The target is an SRPBCC family protein from Actinomycetes.

Target sequence: MVYKLSDSVTIDGDVSSVWKTMTDVAAWATWDPHFTSCGFDGAFEVGGGGWTVNRITPGRPSHFKIVKIEEERSFTTRSPMPFGHMLIINEYRPAGDGKVTVSRTSEIYGGFAPIFPLFAKRYRTDVQFTFAALEKEAQRRAALPEVTR

Starting nanobody, numbered sequentially along the chain: QVQLQESGGGLVQPGGSLRLSCAASGFTSSNSIMGWFRQAPGKEREFVAASLSSGGITNYADSVKGRFTISTDNAKNTVYLQMNSLNSGDTAVYYCAALLVGPGSVLGLDNNEYWGQGTQVTVSS

Backbone model:
């Protein structure tokens, strides 16, 4: 049993800056208002594990692993779910004129898949908030002076 | 800490009714999805019913639509499953489950499992 959602937006930025922002998991909580803290164990590579603490459930880390990477194009995370798992497929495609299309496809597998339609509207709204925050942070990083890098 | 406690299971004749209860503690249910799953001997645990506690929005497995009703009492942090017109195919251990959902993204879901101990429902002639 599976439920799938997909969301996208075209933002100002380039793929390299967006990629660097998204693959720096430990910094997610500094720019995405959904998180209070985040971390990643070791290098960002297939098999690597990360965790997030959501503002709504403070003190409760949720864990994920990287299961696929296409450098500067896409990465996929896998998280456990009751009787199944969840995949989040993040994609970044150049859109010309200093723009990038950012996409997130969420695939919920197993026994809890039937409940995700109940909050799909709220979830999609929150994903768009994350995309807007990502745009701002990627632009901030791209504007940093080279000597400070 | 999150705790879920089911009650209301038992032995019932075909055509009969039962009402299951699940009392929750250790979180506020207003932003959660609570639901019921069941597992018959030798089978995988399957979805029965779920409710978004704050909105009254519900979903049911096709096999129970029209016979089972999920409801919530947010003041008591309790979810109920009214089961009517029971048949032998409804014999299973019934589990209450919670998924803590914020107004944030799916990345913000607490995907740690919260399950009760289960309550046995037996429908026998």
């Amino acid at each position: 049993m599976v439920y799938k959602l997909s969301d996208s937006v075209t933002i100002d930025g380039d793929v390299s800056s967006v990629w660097k922002t998204m693959t720096d998991v430990a910094a997610w909580a500094t720019w995405d208002p959904h998180f209070t803290s985040c971390g990643f164990d070791g290098a960002f590579e297939v098999g690597g594990g990360g965790w997030t603490v959501n503002r709504i459930t403070p003190g409760r880390p949720s864990h994920f692993k990287i299961v696929k990477i296409e450098e500067e194009r896409s990465f996929t995370t896998r998280s456990p779910m009751p009787f199944g798992h969840m995949l989040i497929i993040n994609e970044y495609r150049p859109a010309g004129d200093g723009k990038v299309t950012v996409s997130r496809t969420s695939e919920i597998y197993g026994g809890f898949a039937p409940i995700f339609p109940l909050f799909a509207k709220r979830y999609r709204t929150d994903v768009q908030f994350t995309f807007a925050a990502l745009e701002k942070e990627a632009q901030r990083r791209a504007a940093l002076p080279e000597v400070t890098r | 800490q999150v705790q879920l406690q089911e009650s209301g299971g038992g032995l019932v004749q075909p055509g009969g009714s039962l009402r299951l209860s699940c009392a929750a503690s250790g979180f506020t249910s207003s932003n959660s999805i609570m639901g019921w799953f069941r597992q018959a001997p030798g089978k995988e645990r399957e979805f029965v019913a779920a409710s978004l506690s704050s909105g009254g929005i519900t979903n049911y497995a096709d096999s129970v639509k029209g016979r089972f009703t999920i409801s919530t009492d947010n003041a008591k942090n309790t979810v109920y499953l009214q089961m009517n017109s029971l048949n032998s195919g409804d014999t299973a251990v019934y589990y209450c489950a919670a998924l803590l959902v914020g107004p944030g993204s799916v990345l913000g879901l607490d995907n740690n499992e919260y399950w009760g101990q289960g309550t046995q429902v037996t429908v026998s002639s």

The structures and binding effects described here are a model's predictions, best read as informed guesses, and none has been measured.

The first mutant carries I33V in the binder's CDR1, and its predicted affinity is higher than that of the starting design. Isoleucine rests against the target's helical I115 and F119, and valine keeps both while also meeting L118. A shorter branched side chain may sit more easily on this hydrophobic surface. Elsewhere, binder N31 gains a hydrogen bond to target R122, while binder V106 loses its packing with target Y123 and binder N111 its hydrogen bond to the target's P80 backbone. This mutant becomes the incumbent.

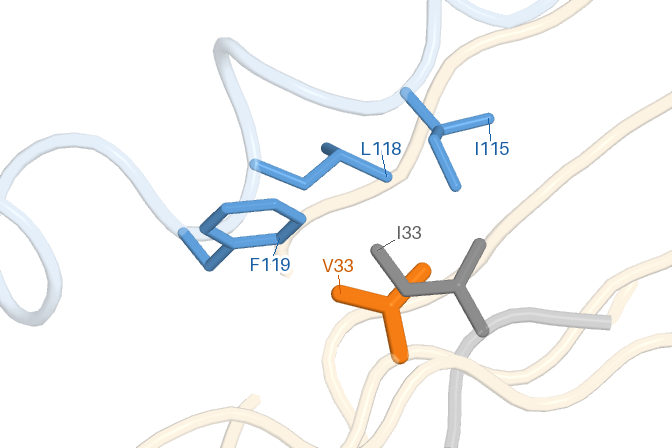
I33V is shown beside target I115, L118 and F119, with the old side chain in gray, the new one in orange and the target's residues in blue. Each close-up shows one of several predicted models, with close polar atoms joined by dashes; the text counts only contacts that most of the models share.

With S105Q in CDR3, predicted affinity is essentially unchanged. Serine only grazes target N54 and D126, and glutamine makes similarly faint contact with target N54, R104 and Y123. The longer polar side chain finds no firm partner, which probably explains the flat result. The incumbent stays.

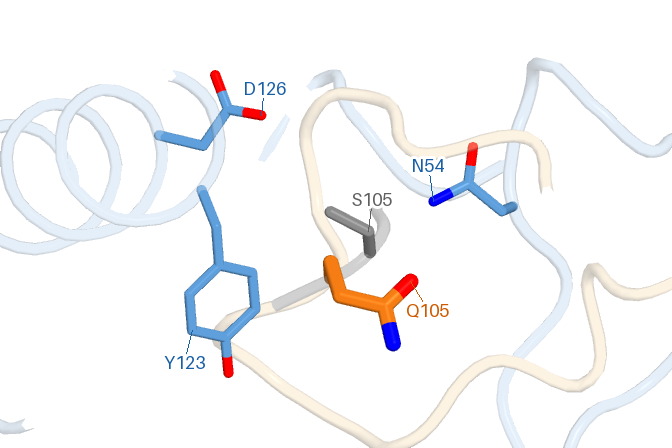
S105Q is shown with target N54, Y123 and D126.

G108P, also in CDR3, performs about as well as the incumbent in silico. Glycine lies loosely against target S79, M86 and I88, and proline retains only a light touch on M86. Binder N111 gains a hydrogen bond to target R60, but binder N31 loses its bond to target R122 and binder V33 comes away from target I115. The loop seems to tolerate the rigid ring, with gains and losses perhaps cancelling, and the substitution is not kept.

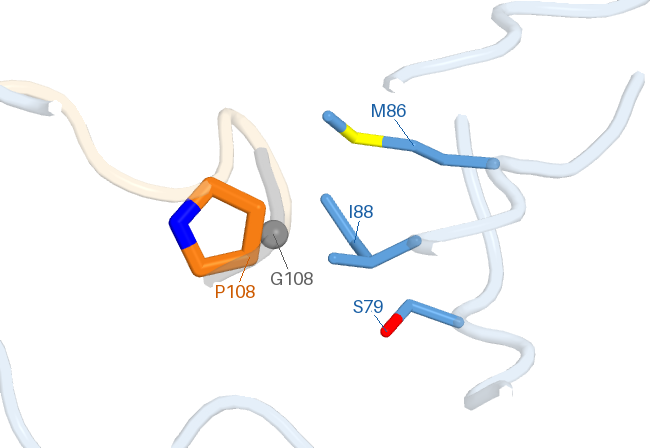
G108P is shown with target S79, M86 and I88.

Computed binding goes down with G55R in CDR2. Neither glycine nor arginine holds a lasting contact with the target. Elsewhere, binder V106 regains target Y123 and binder L100 leaves target T57. These shifts do not clearly explain the result, though the CDR2 loop may depend on the backbone freedom of glycine. G55 is retained.

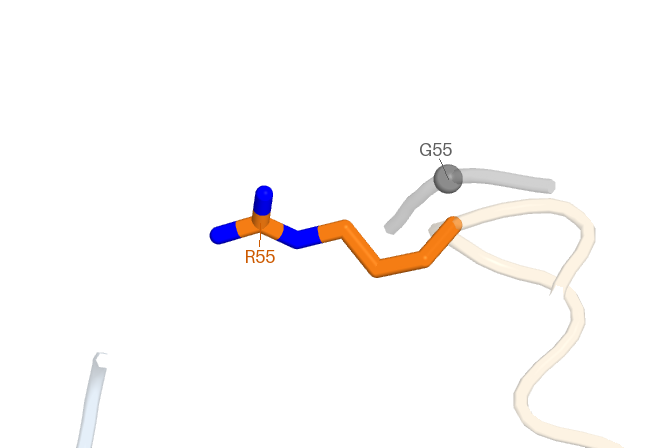
G55R is shown with no target residue near enough to draw.

The next mutant has N31S in CDR1, and predicted affinity decreases. Both asparagine and serine hydrogen-bond to target R122, and the only contact lost is a separate one between binder L100 and target T57. The longer amide may meet the arginine with better geometry, but the contacts alone do not settle this. The incumbent keeps N31.

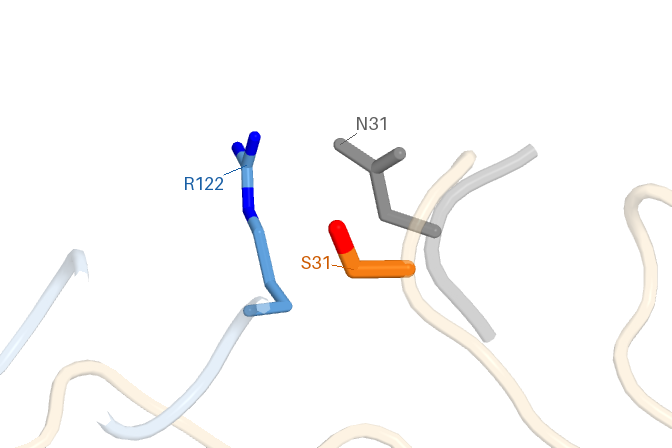
N31S is shown with target R122.

A mutant combining V106Y and N111E in CDR3 underperforms in silico. Valine brushes several target residues, including H34, Y123 and D126, whereas tyrosine settles against Y123. Asparagine lightly contacts target R60, P61 and S62, whereas glutamate lies firmly against P61 and S62 without forming a salt bridge to R60. The backbone of binder L107 also gains a hydrogen bond to target S79. The contacts look better on paper, so they do not account for the decline, and neither substitution can be blamed alone. Both are dropped.

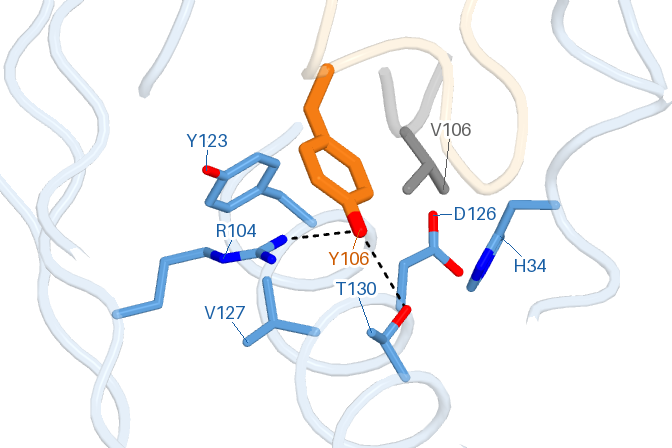
V106Y is shown with target H34, R104, Y123, D126, V127 and T130, with the old binder superimposed on the new pose.

For S105E together with L109T, both in CDR3, predicted affinity is far lower. The mutant cannot be placed reliably on the target, so only the old contacts are informative. Binder S105 sits at the fringe of target N54 and D126, and binder L109 nestles against target M81, M86 and F116. Glutamate could be repelled by D126, and threonine may be too short to fill the space leucine occupies, but the two effects cannot be separated. The incumbent stands.

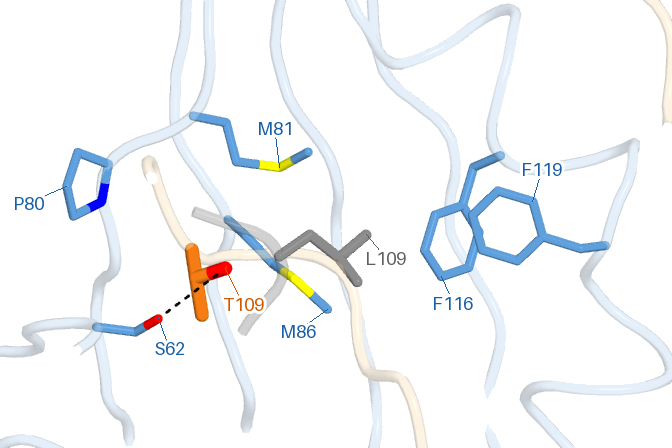
L109T is shown with target S62, P80, M81, M86, F116 and F119.

Pairing L52F with T58L in CDR2 sends computed binding sharply down. Both original residues make only glancing contact with target L118, and no dependable arrangement of the complex emerges for the mutant. The bulkier side chains might crowd the target helix or disturb CDR2 itself, though either substitution could be responsible. Neither is carried forward.

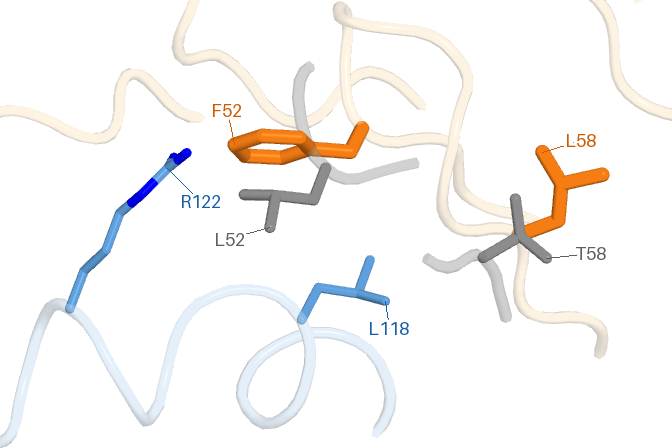
L52F and T58L are shown with target L118 and R122.

The single CDR3 substitution L109R outperforms the incumbent in silico. Leucine makes hydrophobic contact with target M81, M86 and F116. Arginine keeps M81, lies along target S79 and hydrogen-bonds to the target's P80 backbone, while its own backbone bonds to target S62. Its long aliphatic stem and polar tip plausibly suit a site where nonpolar side chains adjoin available backbone groups. The contact between binder L100 and target T57 disappears here too, so losing it need not be costly. This mutant is the new incumbent, carrying I33V and L109R.

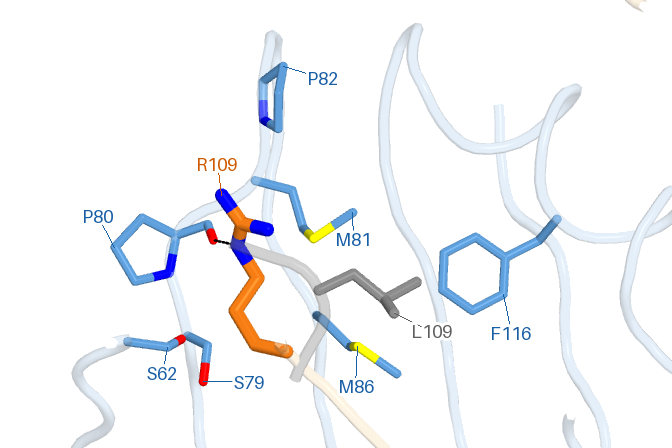
L109R is shown with target S62, S79, P80, M81, P82, M86 and F116.

G55R is tried again in CDR2, now alongside R109, and predicted affinity is lower. Position 55 still has no persistent partner on the target. Packing is lost between binder V101 and target R122, binder R109 and target M81, and binder N111 and target S62. A second decline without direct contact suggests an indirect effect on how the binder sits. Glycine stays.

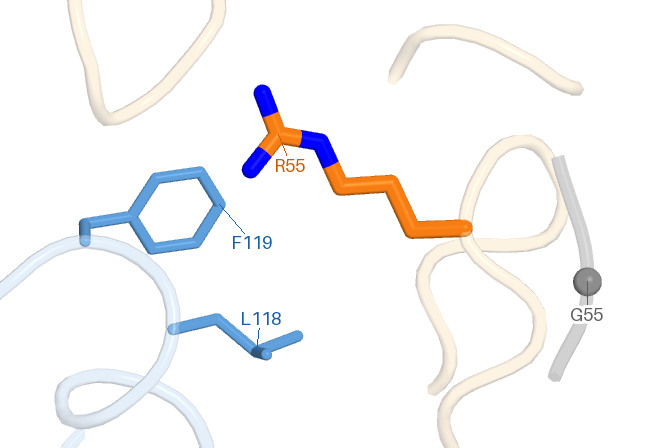
G55R is shown with target L118 and F119, with the old binder overlaid on the new pose.

D110G in CDR3 leaves computed binding about level. Aspartate leans against target N54, while glycine only skims target S62, P80 and M81. The backbone of binder G104 picks up a hydrogen bond to N54, and binder R109 loses its contact with M81. The new bond may compensate for the missing side chain, which appears dispensable in this background. The incumbent retains D110.

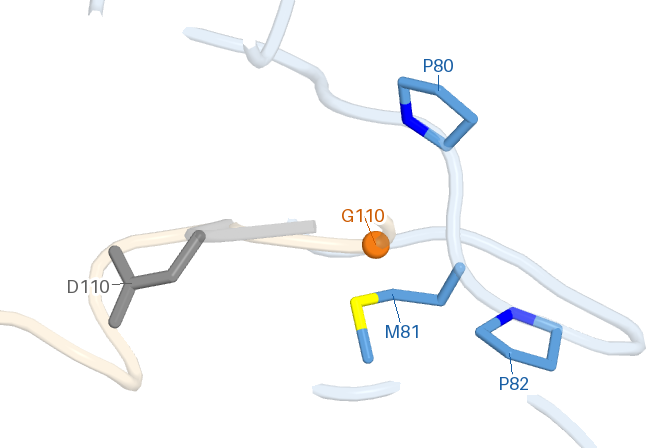
D110G is shown with target P80, M81 and P82, with the old binder superimposed on the new pose.

With L100P in CDR3, predicted affinity decreases steeply. Leucine has only marginal contact with target I56 and T57, yet the proline mutant yields no trustworthy bound structure. Proline removes a backbone NH and restricts the chain's angles, so a distorted CDR3 is a likelier cause than the loss of those faint contacts. The substitution is discarded.

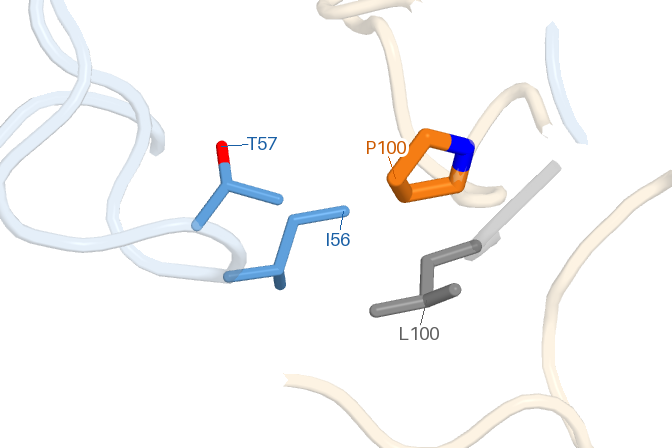
L100P is shown with target I56 and T57.

The CDR3 mutant L107F underperforms in silico. Leucine rests on target T130, whereas phenylalanine sits among the target aromatics F116, F119 and Y123. Binder L100 regains target T57, and binder N111 loses target S62. Aromatic packing would ordinarily look attractive, but the change of partners suggests a rearranged loop, which may cost more than the ring provides. L107 remains.

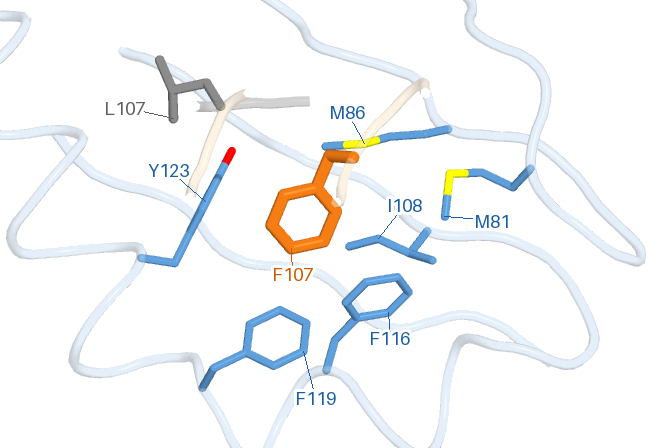
L107F is shown with target M81, M86, I108, F116, F119 and Y123, with the old binder overlaid on the new pose.

A97L and V101L are made together in CDR3, and predicted affinity is much higher. Alanine at 97 has no consistent target contact, while leucine reaches target F112 and I115. At 101, leucine lies against target F119 and R122, just as valine does. Binder E113 gives up its contact with target F112. Leucine at 97 plausibly fills a hydrophobic gap, and leucine at 101 may cover the helix more fully, but neither is tested alone, so the gain belongs to the pair. Both join I33V and L109R in the incumbent.

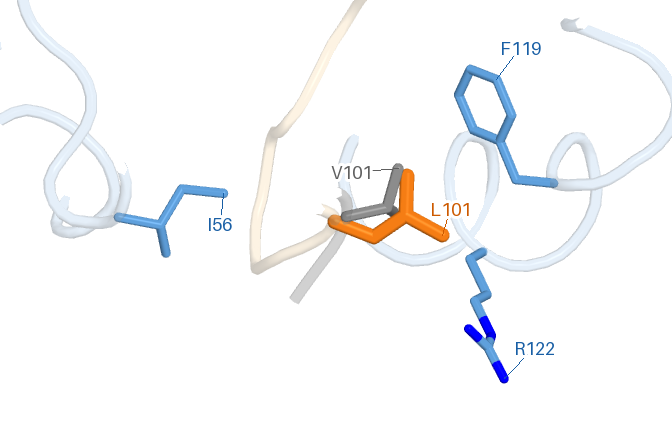
V101L is shown with target I56, F119 and R122.

Computed binding goes down when D110Y is combined with E113L in CDR3. Aspartate contacts and hydrogen-bonds to target N54, whereas tyrosine lies against target P80 and P82. Leucine at 113 keeps glutamate's contact with target P82 and adds F112, but the backbone hydrogen bond to target R60 is gone. Binder G104, S105 and V106 gain contacts with target N54, I56 and F119, respectively. Meanwhile binder L97 leaves target I115, and binder R109 and N111 lose their hydrogen bonds to target S62 and P61. The added hydrophobic contact seems a poor exchange for this polar network, and the pair is dropped.

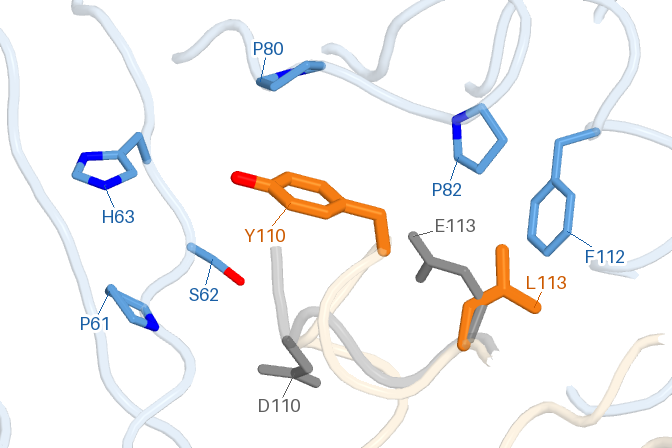
D110Y and E113L are shown with target P61, S62, H63, P80, P82 and F112, with the old binder superimposed on the new pose.

With I57A in CDR2 and N111T in CDR3, predicted affinity decreases. Isoleucine sits snugly against target L118, which alanine scarcely reaches. Asparagine lies against target R60 and S62, bonds through its backbone to R60 and hydrogen-bonds to the target's P61 backbone. Threonine keeps only a faint contact with R60. Both sites lose interactions, so either or both could explain the decline, and the incumbent is unchanged.

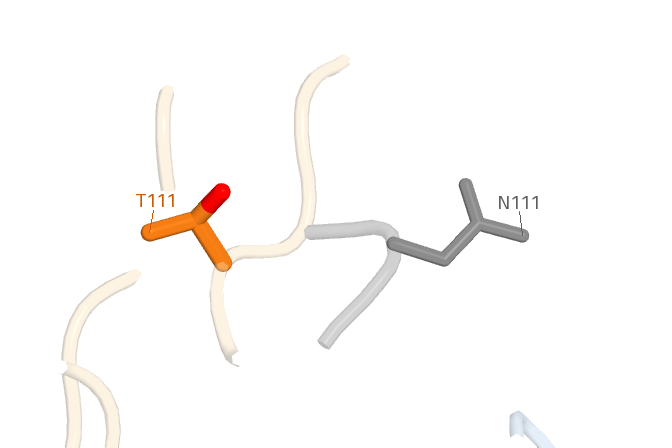
N111T is shown with the old binder overlaid on the new pose and no target residue near enough to draw.

The best design overall carries I33V, A97L, V101L and L109R. Its predicted affinity is far higher than that of the starting nanobody, and its interface is modelled with confidence.

Final sequence: QVQLQESGGGLVQPGGSLRLSCAASGFTSSNSVMGWFRQAPGKEREFVAASLSSGGITNYADSVKGRFTISTDNAKNTVYLQMNSLNSGDTAVYYCLALLLGPGSVLGRDNNEYWGQGTQVTVSS

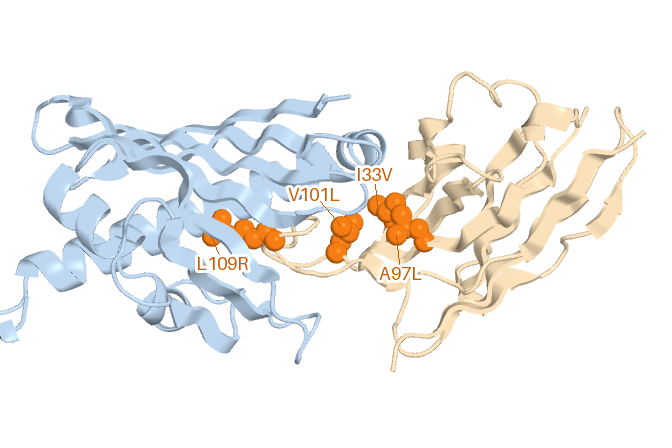
The whole final complex is shown with the target in pale blue, the binder in pale orange and the side chains that differ from the start as orange spheres.

Against this target, the predictions favor hydrophobic cover for the helical surface at P114, I115, L118 and F119 and for the loop residues F83 and F112. The binder supplies it with aliphatic side chains at V33, I57, L97, L99 and L101, backed by the framework aromatics F37, F47 and W115. Size appears to matter by position: valine is preferred to isoleucine at 33, while the larger leucines at 97 and 101 are favored as a pair.

Around that core, the predictions favor hydrogen-bonding partners. Binder N31 meets target R122, binder N59 the target's P114 backbone, and the binder's G104 backbone target D126. Binder R109, N111, E113 and Y114 hold the target's R60 to S62 stretch, largely through backbone groups, with the long, polar arginine preferred to leucine at 109. Binder D110 bonds to target N54, although glycine there, like glutamine at 105 or proline at 108, is about neutral in an earlier background.

The single substitutions to avoid, by prediction, are proline at binder position 100, arginine at 55, serine at 31 and phenylalanine at 107. The pairs S105E with L109T and L52F with T58L are strongly disfavored. Every pair that replaces N111 or E113 also lowers predicted affinity, and extra packing in CDR3 does not seem to pay when it unsettles the hydrogen bonds around target R60 to S62.